Student: What surface does this nanobody cover on its target, a YhcH/YjgK/YiaL family protein from Vibrio?

The target sequence is: MLACHFHASDYRALLPALFVRAIDYVVSQDLNALESGRHTIPGIEQDDAFFMILDYQTTAESPVGPEFHHKYCDVQFIIQGEEQFGWAELTDTQHQQLSQEYHYDSQRDICFFDPQLVTLSYQTMSHDQFYLFPPRTAHMPNLSVTKTSQVRKVVIKLKYPA

The starting nanobody is: DVQLQESGGGSVQAGGSLTLSCTASGLNVHSFAMGWYRQAPGKERELIATILGYRIMIYKDSVQGRFIITRDNTGDNTKSTVTLQMNRLKPEDTAVYYCNTIDTYTFRDTWGQGTRVTVSS

In silico complex, binder last:
């Protein structure tokens, strides 16, 4: 997991140029005015990058457990409300074994698994930062910080390797 | 477009058992988590038990080992029934229990009408 401040320039040198271009486009939008759901990024093929606006209420405990991916990195950042997430780094072996045991969904590029199989670290989302999850970084979003919060969040999907 | 049918609930003495059932239609079984939340008077709605697929079960700590959530594994991919077996009930389990489905892609919820559970001391 990589946590980057929007106004710190280091990530621009560390991330692939396509990732930076996609992040810059999405951050420049009126994100409160967009409808929930999937959106395209002009000048980028939809299979290479797209983003989603999600609207939901947080819960004290995750109703779905931690998730990971095969095809896309996630870049997540909060627009409204409060949220924390759990995360854990998976080895290549864990990623492969969990994908088989929990039946990775190739249509949605997602696999959920039993949270008892890993030890999660927890992070409160800062409004000044985005969080990058490579495919092998398990993450468990939608957690309440102190109480139920209505959240608007961005998820940018970035094909990996770029 | 998801429709829920809830059943079960009622009143029992402390130490007793109850079963809740919820059938969801208009969904893909593998794409939706299902389960129950409860709300006691003056309190926030809280997660009790959820199941995703057949093997990912998440329980509130205070019900772990007493409550068992299961999902029908013989069903149509567009219909799912989950059952909550509630054992060794305590007066603090008294609440309205709401069936919930959640889309694992969008996190959109669908809620049942609620089923009252009353546990007398």
């Amino acid at each position: 997991m990589l946590a980057c401040h929007f106004h710190a320039s280091d990530y621009r040198a560390l991330l692939p140029a396509l990732f930076v271009r996609a992040i810059d486009y999405v951050v420049s939008q009126d994100l409160n005015a967009l409808e929930s759901g999937r959106h395209t990024i002009p000048g980028i093929e939809q299979d290479d990058a797209f983003f989603m606006i999600l609207d939901y209420q947080t819960t004290a405990e995750s109703p779905v457990g931690p998730e990971f991916h095969h095809k896309y990195c996630d870049v997540q950042f909060i627009i409204q409300g409060e949220e924390q997430f759990g995360w854990a780094e998976l080895t290549d072996t864990q990623h492969q074994q969990l994908s088989q045991e929990y039946h990775y969904d190739s249509q949605r590029d997602i696999c959920f698994f039993d949270p008892q199989l890993v030890t999660l670290s927890y992070q409160t989302m800062s409004h000044d930062q985005f969080y990058l999850f490579p495919p092998r970084t398990a993450h468990m979003p939608n957690l309440s910080v102190t109480k139920t919060s209505q959240v608007r969040k961005v998820v940018i999907k970035l094909k990996y390797p770029a | 477009d998801v429709q829920l049918q809830e059943s079960g609930g009622g009143s029992v003495q402390a130490g007793g058992s109850l079963t809740l059932s919820c059938t969801a239609s208009g969904l893909n079984v593998h794409s939706f988590a299902m389960g129950w939340y409860r709300q006691a008077p003056g309190k926030e709605r809280e997660l009790i038990a959820t199941i995703l697929g057949y093997r990912i079960m998440i329980y509130k700590d205070s019900v772990q080992g007493r409550f068992i959530i299961t999902r029908d594994n013989t069903g149509d991919n567009t219909k799912s029934t989950v059952t909550l077996q509630m054992n060794r009930l305590k007066p603090e389990d008294t609440a309205v229990y709401y069936c919930n489905t959640i889309d694992t892609y969008t996190f959109r919820d669908t809620w049942g009408q609620g089923t009252r559970v009353t546990v007398s001391s």

Tutor: Mostly loops beside a stretch of strand, mixing hydrophobic and charged side chains. The structures and binding effects we discuss are plausible, but they are computed, not measured. Numbering is sequential along each chain.

Student: I'm weighing whether to order A to P at position 33, in CDR1. Does it bind better or worse than the start?

Tutor: Far worse, by prediction. Binder A33 only grazes target P63 and V64, and the variant has no reliable pose. Proline may distort the backbone there.

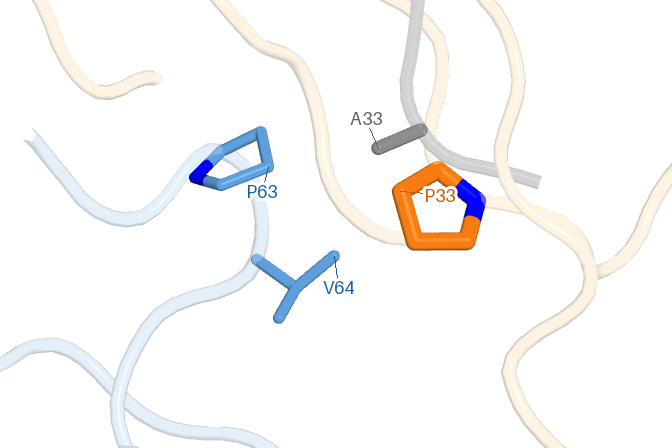
A to P at position 33 near target P63 and V64, with the old side chain gray, the new orange and target residues blue. Each close-up shows one of several predicted models, with close polar atoms joined by dashes; some don't hold up in repeat predictions, and the text doesn't count them.

Student: Is the binder stronger or weaker with T to S at position 50, R to Q at 55, T to I at 104 and Y to N at 105?

Tutor: Predicted weaker. Binder S50 keeps its hold on target P63, but Q55 trades the salt bridge with target E101 for packing against target Y102. In CDR3, I104 cannot keep threonine's hydrogen bond to target R108, and N105 loses the packing against target M52 and R108. Any of these losses could contribute.

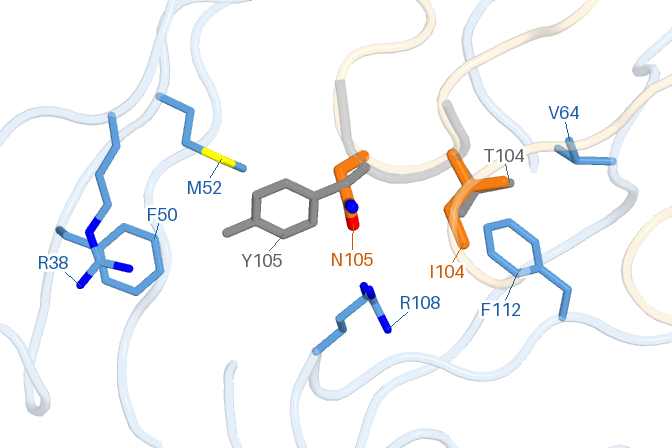
T to I at position 104 and Y to N at 105, near target M52, R108 and F112.

Student: Take I to Y at position 58, I to V at 102, T to M at 104 and Y to M at 105. Does binding drop?

Tutor: Yes, predicted binding drops sharply. The original residues rest against target P63, V64, F112, M52 and R108. With no dependable pose for the variant, the cause stays open.

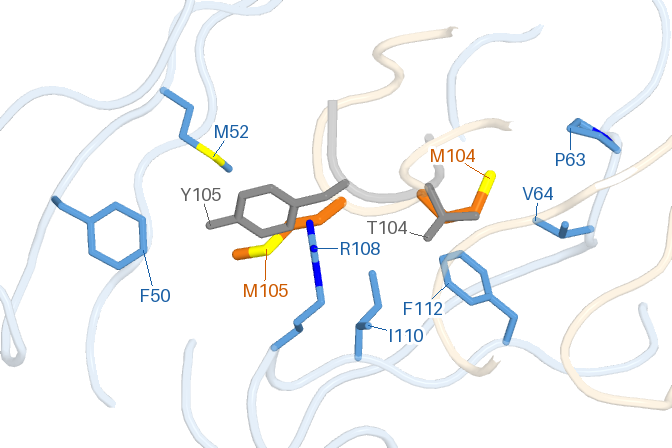
T to M at position 104 and Y to M at 105, near target M52, R108 and F112.

Student: Do T to N at position 50, I to L at 58 and Y to F at 105 reduce affinity?

Tutor: Yes, they reduce computed affinity. Binder N50 and F105 preserve the old contacts, but L58 slips off target P63 and V64. Binder L52 also leaves target V64, and binder R55 loses its salt bridge. New packing by binder S31, M57 and T106 apparently doesn't compensate.

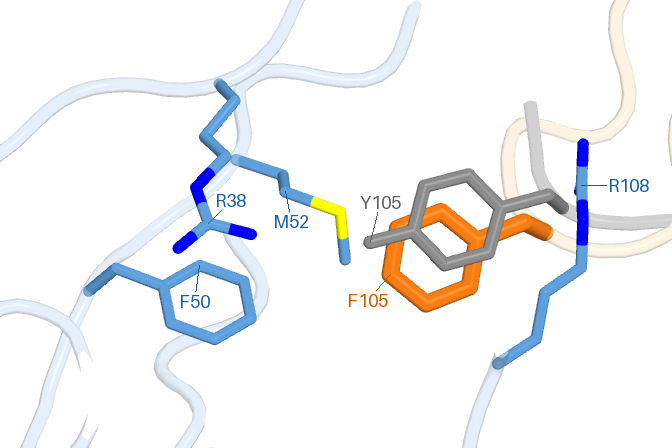
Y to F at position 105, near target M52 and R108.

Student: Are A to W at position 33, L to F at 52 and T to W at 106 an improvement?

Tutor: No, a large predicted regression, with no convincing placement. Binder L52 originally lies against target V64 and F112, while A33 and T106 hardly reach the target. Three larger aromatics may crowd the interface.

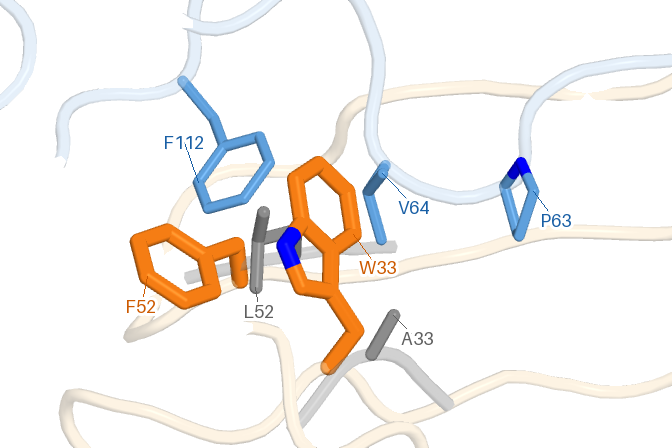
A to W at position 33 and L to F at 52, near target P63, V64 and F112.

Student: Would you prefer A to W at position 33, Y to N at 59, T to I at 104 and T to M at 106 over the working design?

Tutor: No, the working design is expected to bind far better. Of these binder residues, only T104 makes substantial contacts, including its hydrogen bond to target R108. Losing that bond or adding bulk at 33 could explain why no pose settles.

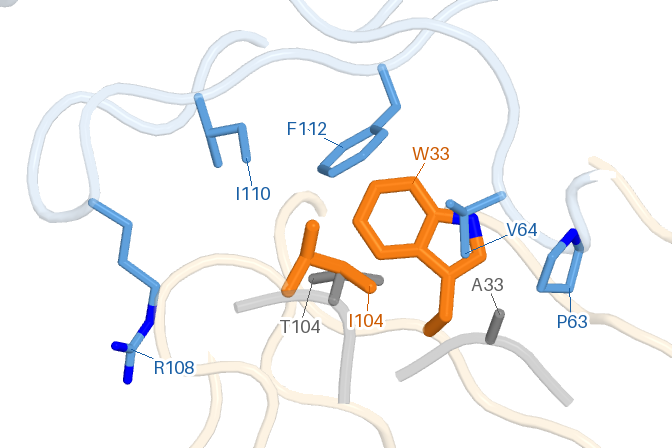
T to I at position 104 and A to W at 33, near target P63, V64 and R108.

Student: Suppose I order T to D at position 50, R to Y at 55, I to R at 56 and T to S at 104. Better or worse?

Tutor: Much worse in the model, with no trustworthy pose. Binder T50 hydrogen-bonds to the backbone of target P63, and binder I56 nestles against target Y102, F112 and F113. Charges probably suit these largely nonpolar spots poorly, though no mutation is isolated.

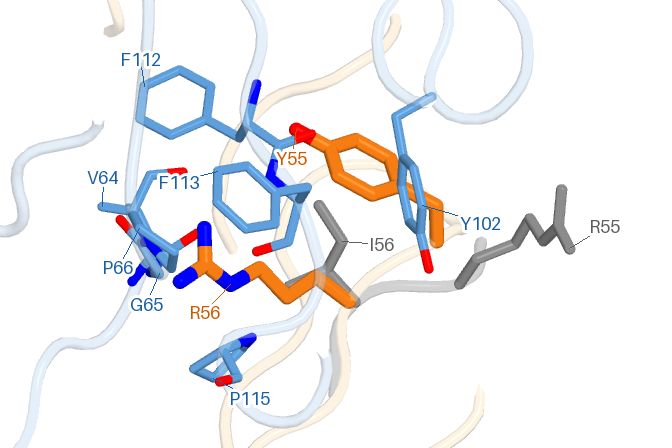
I to R at position 56 and R to Y at 55, overlaid on the earlier design's pose near target Y102, F112 and F113.

Student: Stronger or weaker with T to I at position 50, I to P at 102 and T to K at 104?

Tutor: Far weaker, as predicted binding goes, and its placement is uncertain. Both binder threonines lose hydroxyls, which presumably supply the hydrogen bonds to target P63 and R108. Proline replaces a side chain touching target P63 and may bend CDR3.

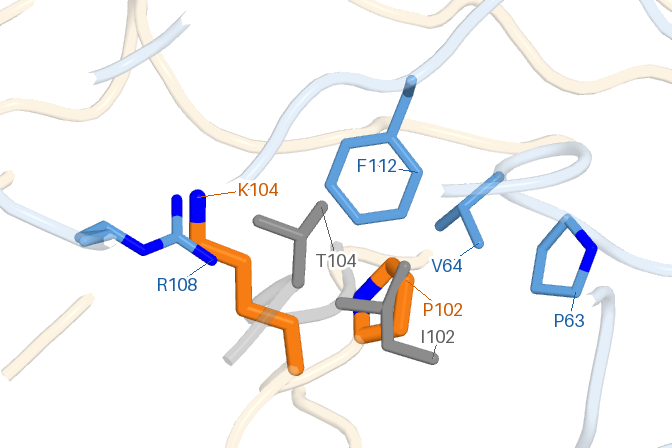
T to K at position 104 and I to P at 102, overlaid on the earlier design's pose near target P63, V64 and R108.

Student: Judge I to V at position 56. Does binding drop?

Tutor: No, predicted binding holds steady. The shorter CDR2 side chain loses target F112 but keeps target Y102 and F113, which seems sufficient.

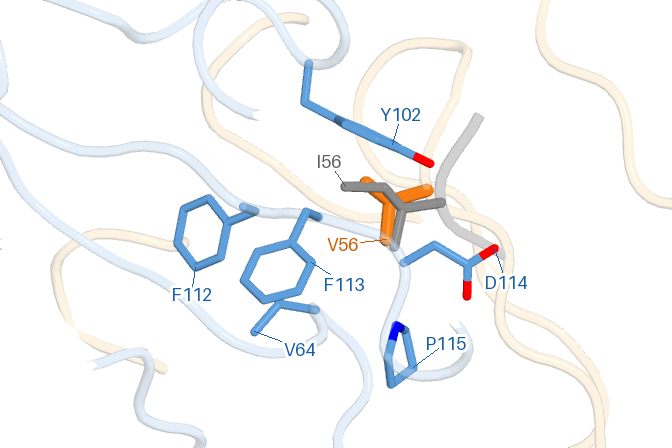
I to V at position 56, near target Y102, F112 and F113.

Student: Does T to S at position 106 reduce affinity?

Tutor: No, modelled affinity stays about level. Either residue merely brushes target L54, so threonine's methyl probably contributes little.

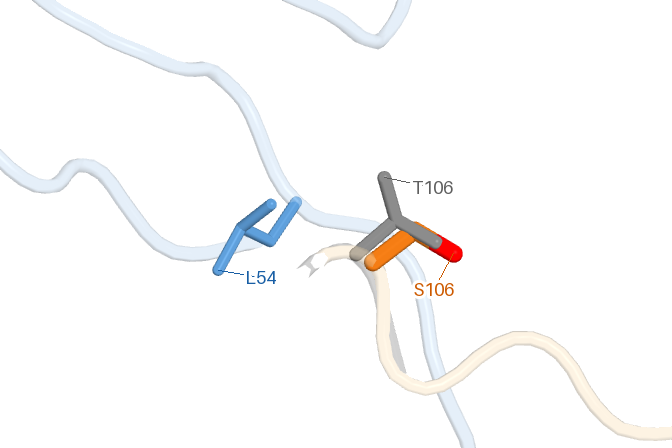
T to S at position 106, beside target L54.

Student: Is a round with I to L at position 58, Y to E at 105 and F to G at 107 an improvement?

Tutor: No, a steep predicted regression, without a credible pose. CDR3 loses the rings that cover target M52 and R108, and target Y56, V64 and N142. Stripping that much packing is a plausible cause.

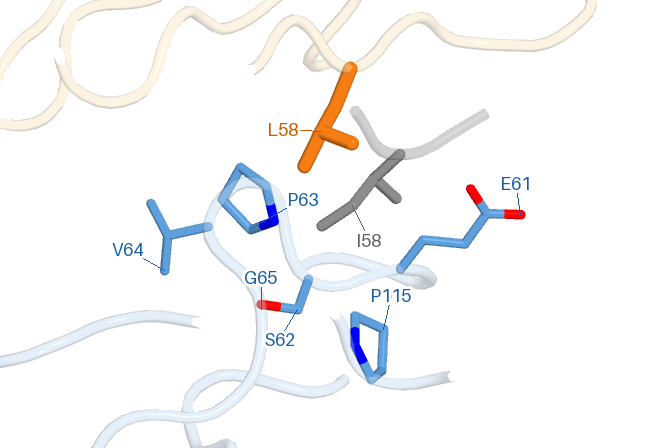
I to L at position 58, near target P63 and V64.

Student: Would F to Y at position 107 be preferred over the working design?

Tutor: Yes, it is predicted to bind better, and it becomes the working design. Both rings sit against target Y56, V64 and N142. The hydroxyl may suit this partly polar patch, but the contacts don't explain the gain.

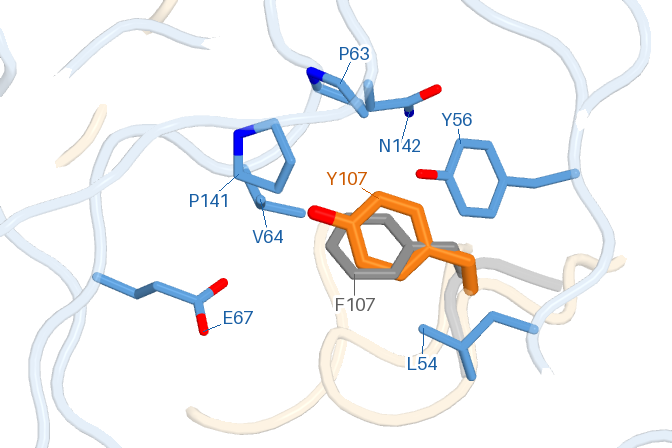
F to Y at position 107, near target Y56, V64 and N142.

Student: What about ordering I to L at position 56, I to L at 58 and I to Y at 102? Better or worse?

Tutor: Better; predicted binding improves, and all three carry forward. Binder L56 keeps its aromatic neighbours and adds target D114, while binder L58 keeps target V64 and exchanges target S62 for D114 and P115. Binder Y102 covers target P63 and V64 and hydrogen-bonds to target N142, which isoleucine's side chain cannot do. The credit belongs to the set.

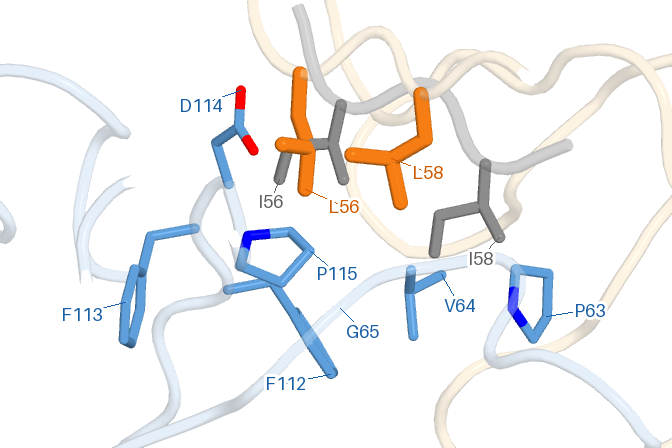
I to L at positions 56 and 58, near target V64, F112, D114 and P115.

Student: With L to F at position 56, is the binder stronger or weaker?

Tutor: Neither; the predictions are comparable, so leucine stays. The ring gains target V64 and loses target D114, while binder L52 lets go of that valine. It looks like an even trade.

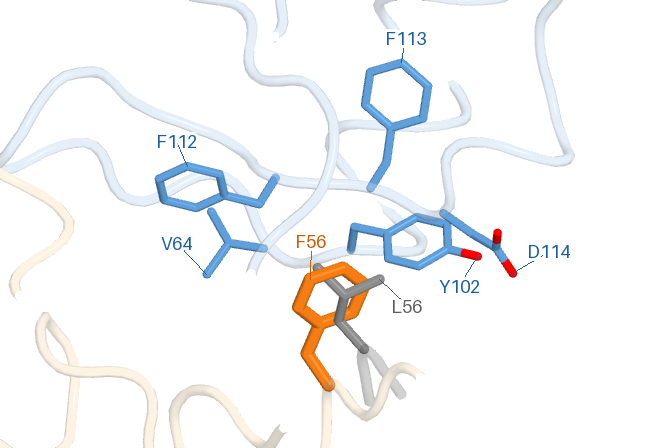
L to F at position 56, near target V64, Y102, F112 and F113.

Student: Consider N to D at position 28, F to Y at 32, R to Q at 108 and D to S at 109. Does binding drop?

Tutor: No, it climbs in the prediction, and all four join the working design. Binder Q108 hydrogen-bonds to the backbone of target D55, where the arginine has no lasting contact. The other three have none before or after. Binder H30 replaces binder R55 against target H103, and binder L47 leaves target P63. The new bond may help, but so may indirect effects.

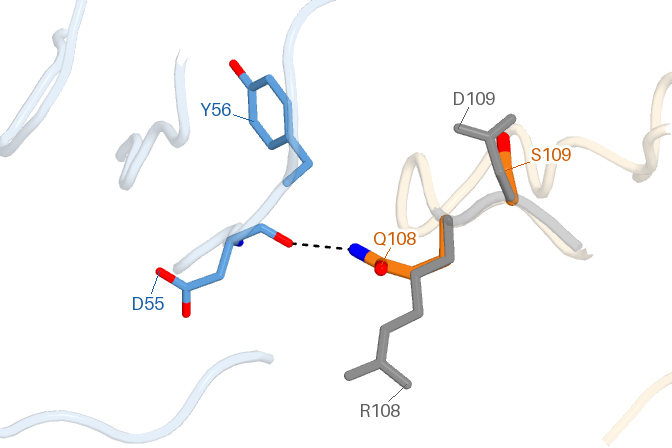
R to Q at position 108 and D to S at 109, near target D55 and Y56.

Student: Does R to G at position 55 reduce affinity?

Tutor: No, expected affinity is about unchanged, and arginine stays. Its hydrogen bond to the backbone of target E101 disappears, while other contacts rearrange, with binder Y54 replacing H30 against target H103. That bond appears dispensable.

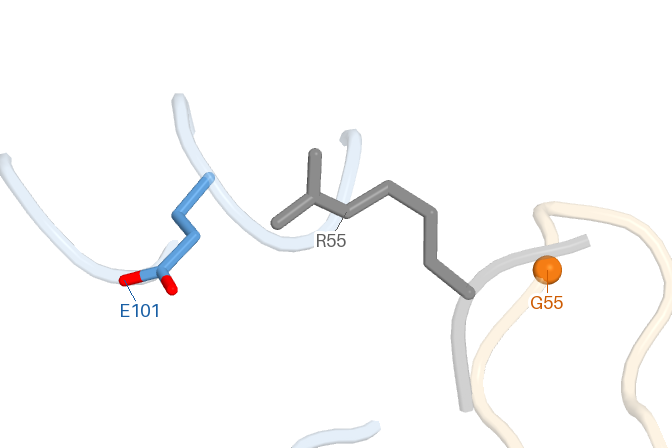
R to G at position 55, near target E101.

Student: Do L to Y at position 58, Y to D at 105, Y to F at 107 and Q to S at 108 improve binding?

Tutor: No, they bring a major computed regression. Binder Y58 hydrogen-bonds to target E61 and binder D105 forms a salt bridge with target R108, but both lose their former packing. Binder F107 keeps its contacts, while S108 loses the bond to target D55. The new polar pairs seem poor compensation.

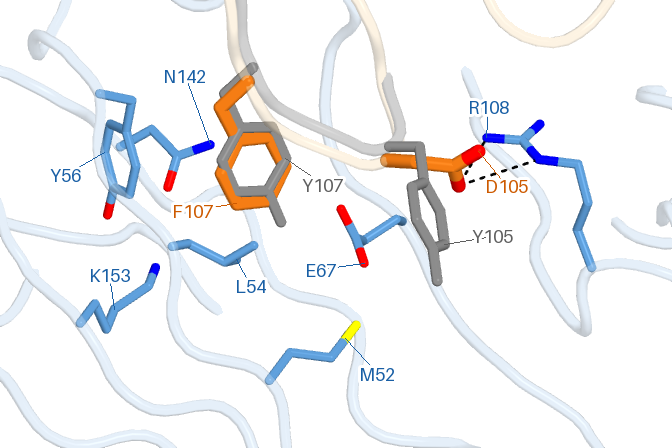
Y to F at position 107 and Y to D at 105, near target M52, Y56 and R108.

Student: Would you favor L to H at position 52, L to K at 58 and Y to K at 105?

Tutor: No, the working design is modelled to bind far better. Binder H52 retains target V64 and F112, but K58 swaps its packing for a salt bridge with target E61, and binder K105 only skims target L54 and R108. Lost packing, and perhaps repulsion from that arginine, may be responsible.

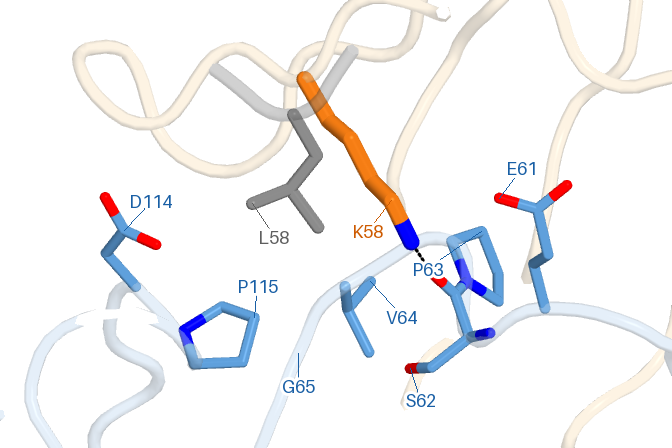
L to K at position 58, near target E61, V64, D114 and P115.

Student: Which design is best overall?

Tutor: The working design with D28, Y32, L56, L58, Y102, Y107, Q108 and S109, predicted to bind far better than the start.

Its sequence is: DVQLQESGGGSVQAGGSLTLSCTASGLDVHSYAMGWYRQAPGKERELIATILGYRLMLYKDSVQGRFIITRDNTGDNTKSTVTLQMNRLKPEDTAVYYCNTYDTYTYQSTWGQGTRVTVSS

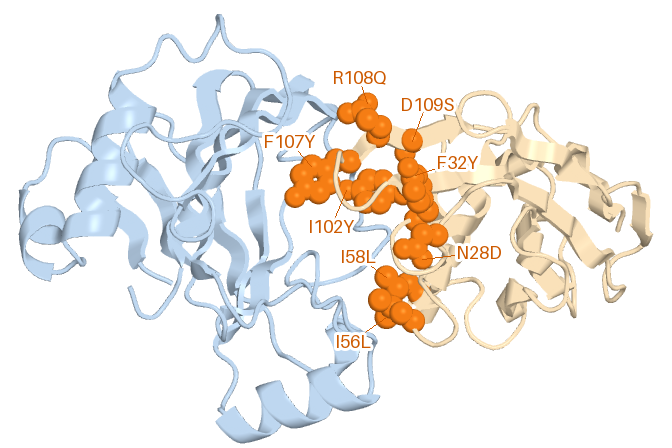
The final complex, with the target pale blue, the binder pale orange and side chains that differ from the start as orange spheres.

Student: So what does this target want from a binder?

Tutor: The predictions favor hydrophobic packing edged with hydrogen bonds. In CDR2, that means leucines at 52 and 58 around target V64, threonine at 50 bonding to the backbone of target P63, and a hydrophobe at 56, where several sizes fit against target Y102 and F113.

In CDR3, they favor tyrosine at 102 reaching target N142, threonine at 104 bonding to target R108, an aromatic at 105 over target M52, and glutamine at 108 meeting the backbone of target D55. Those preferences come from grouped mutations; only tyrosine at 107, against target Y56 and N142, shows a gain alone. Binder positions 55 and 106 tolerate the smaller residues tried.

The predictions disfavor proline at binder position 33, along with combinations that put tryptophan there, remove the CDR3 rings, or exchange packing for charge at 56, 58 or 105, even when a salt bridge forms.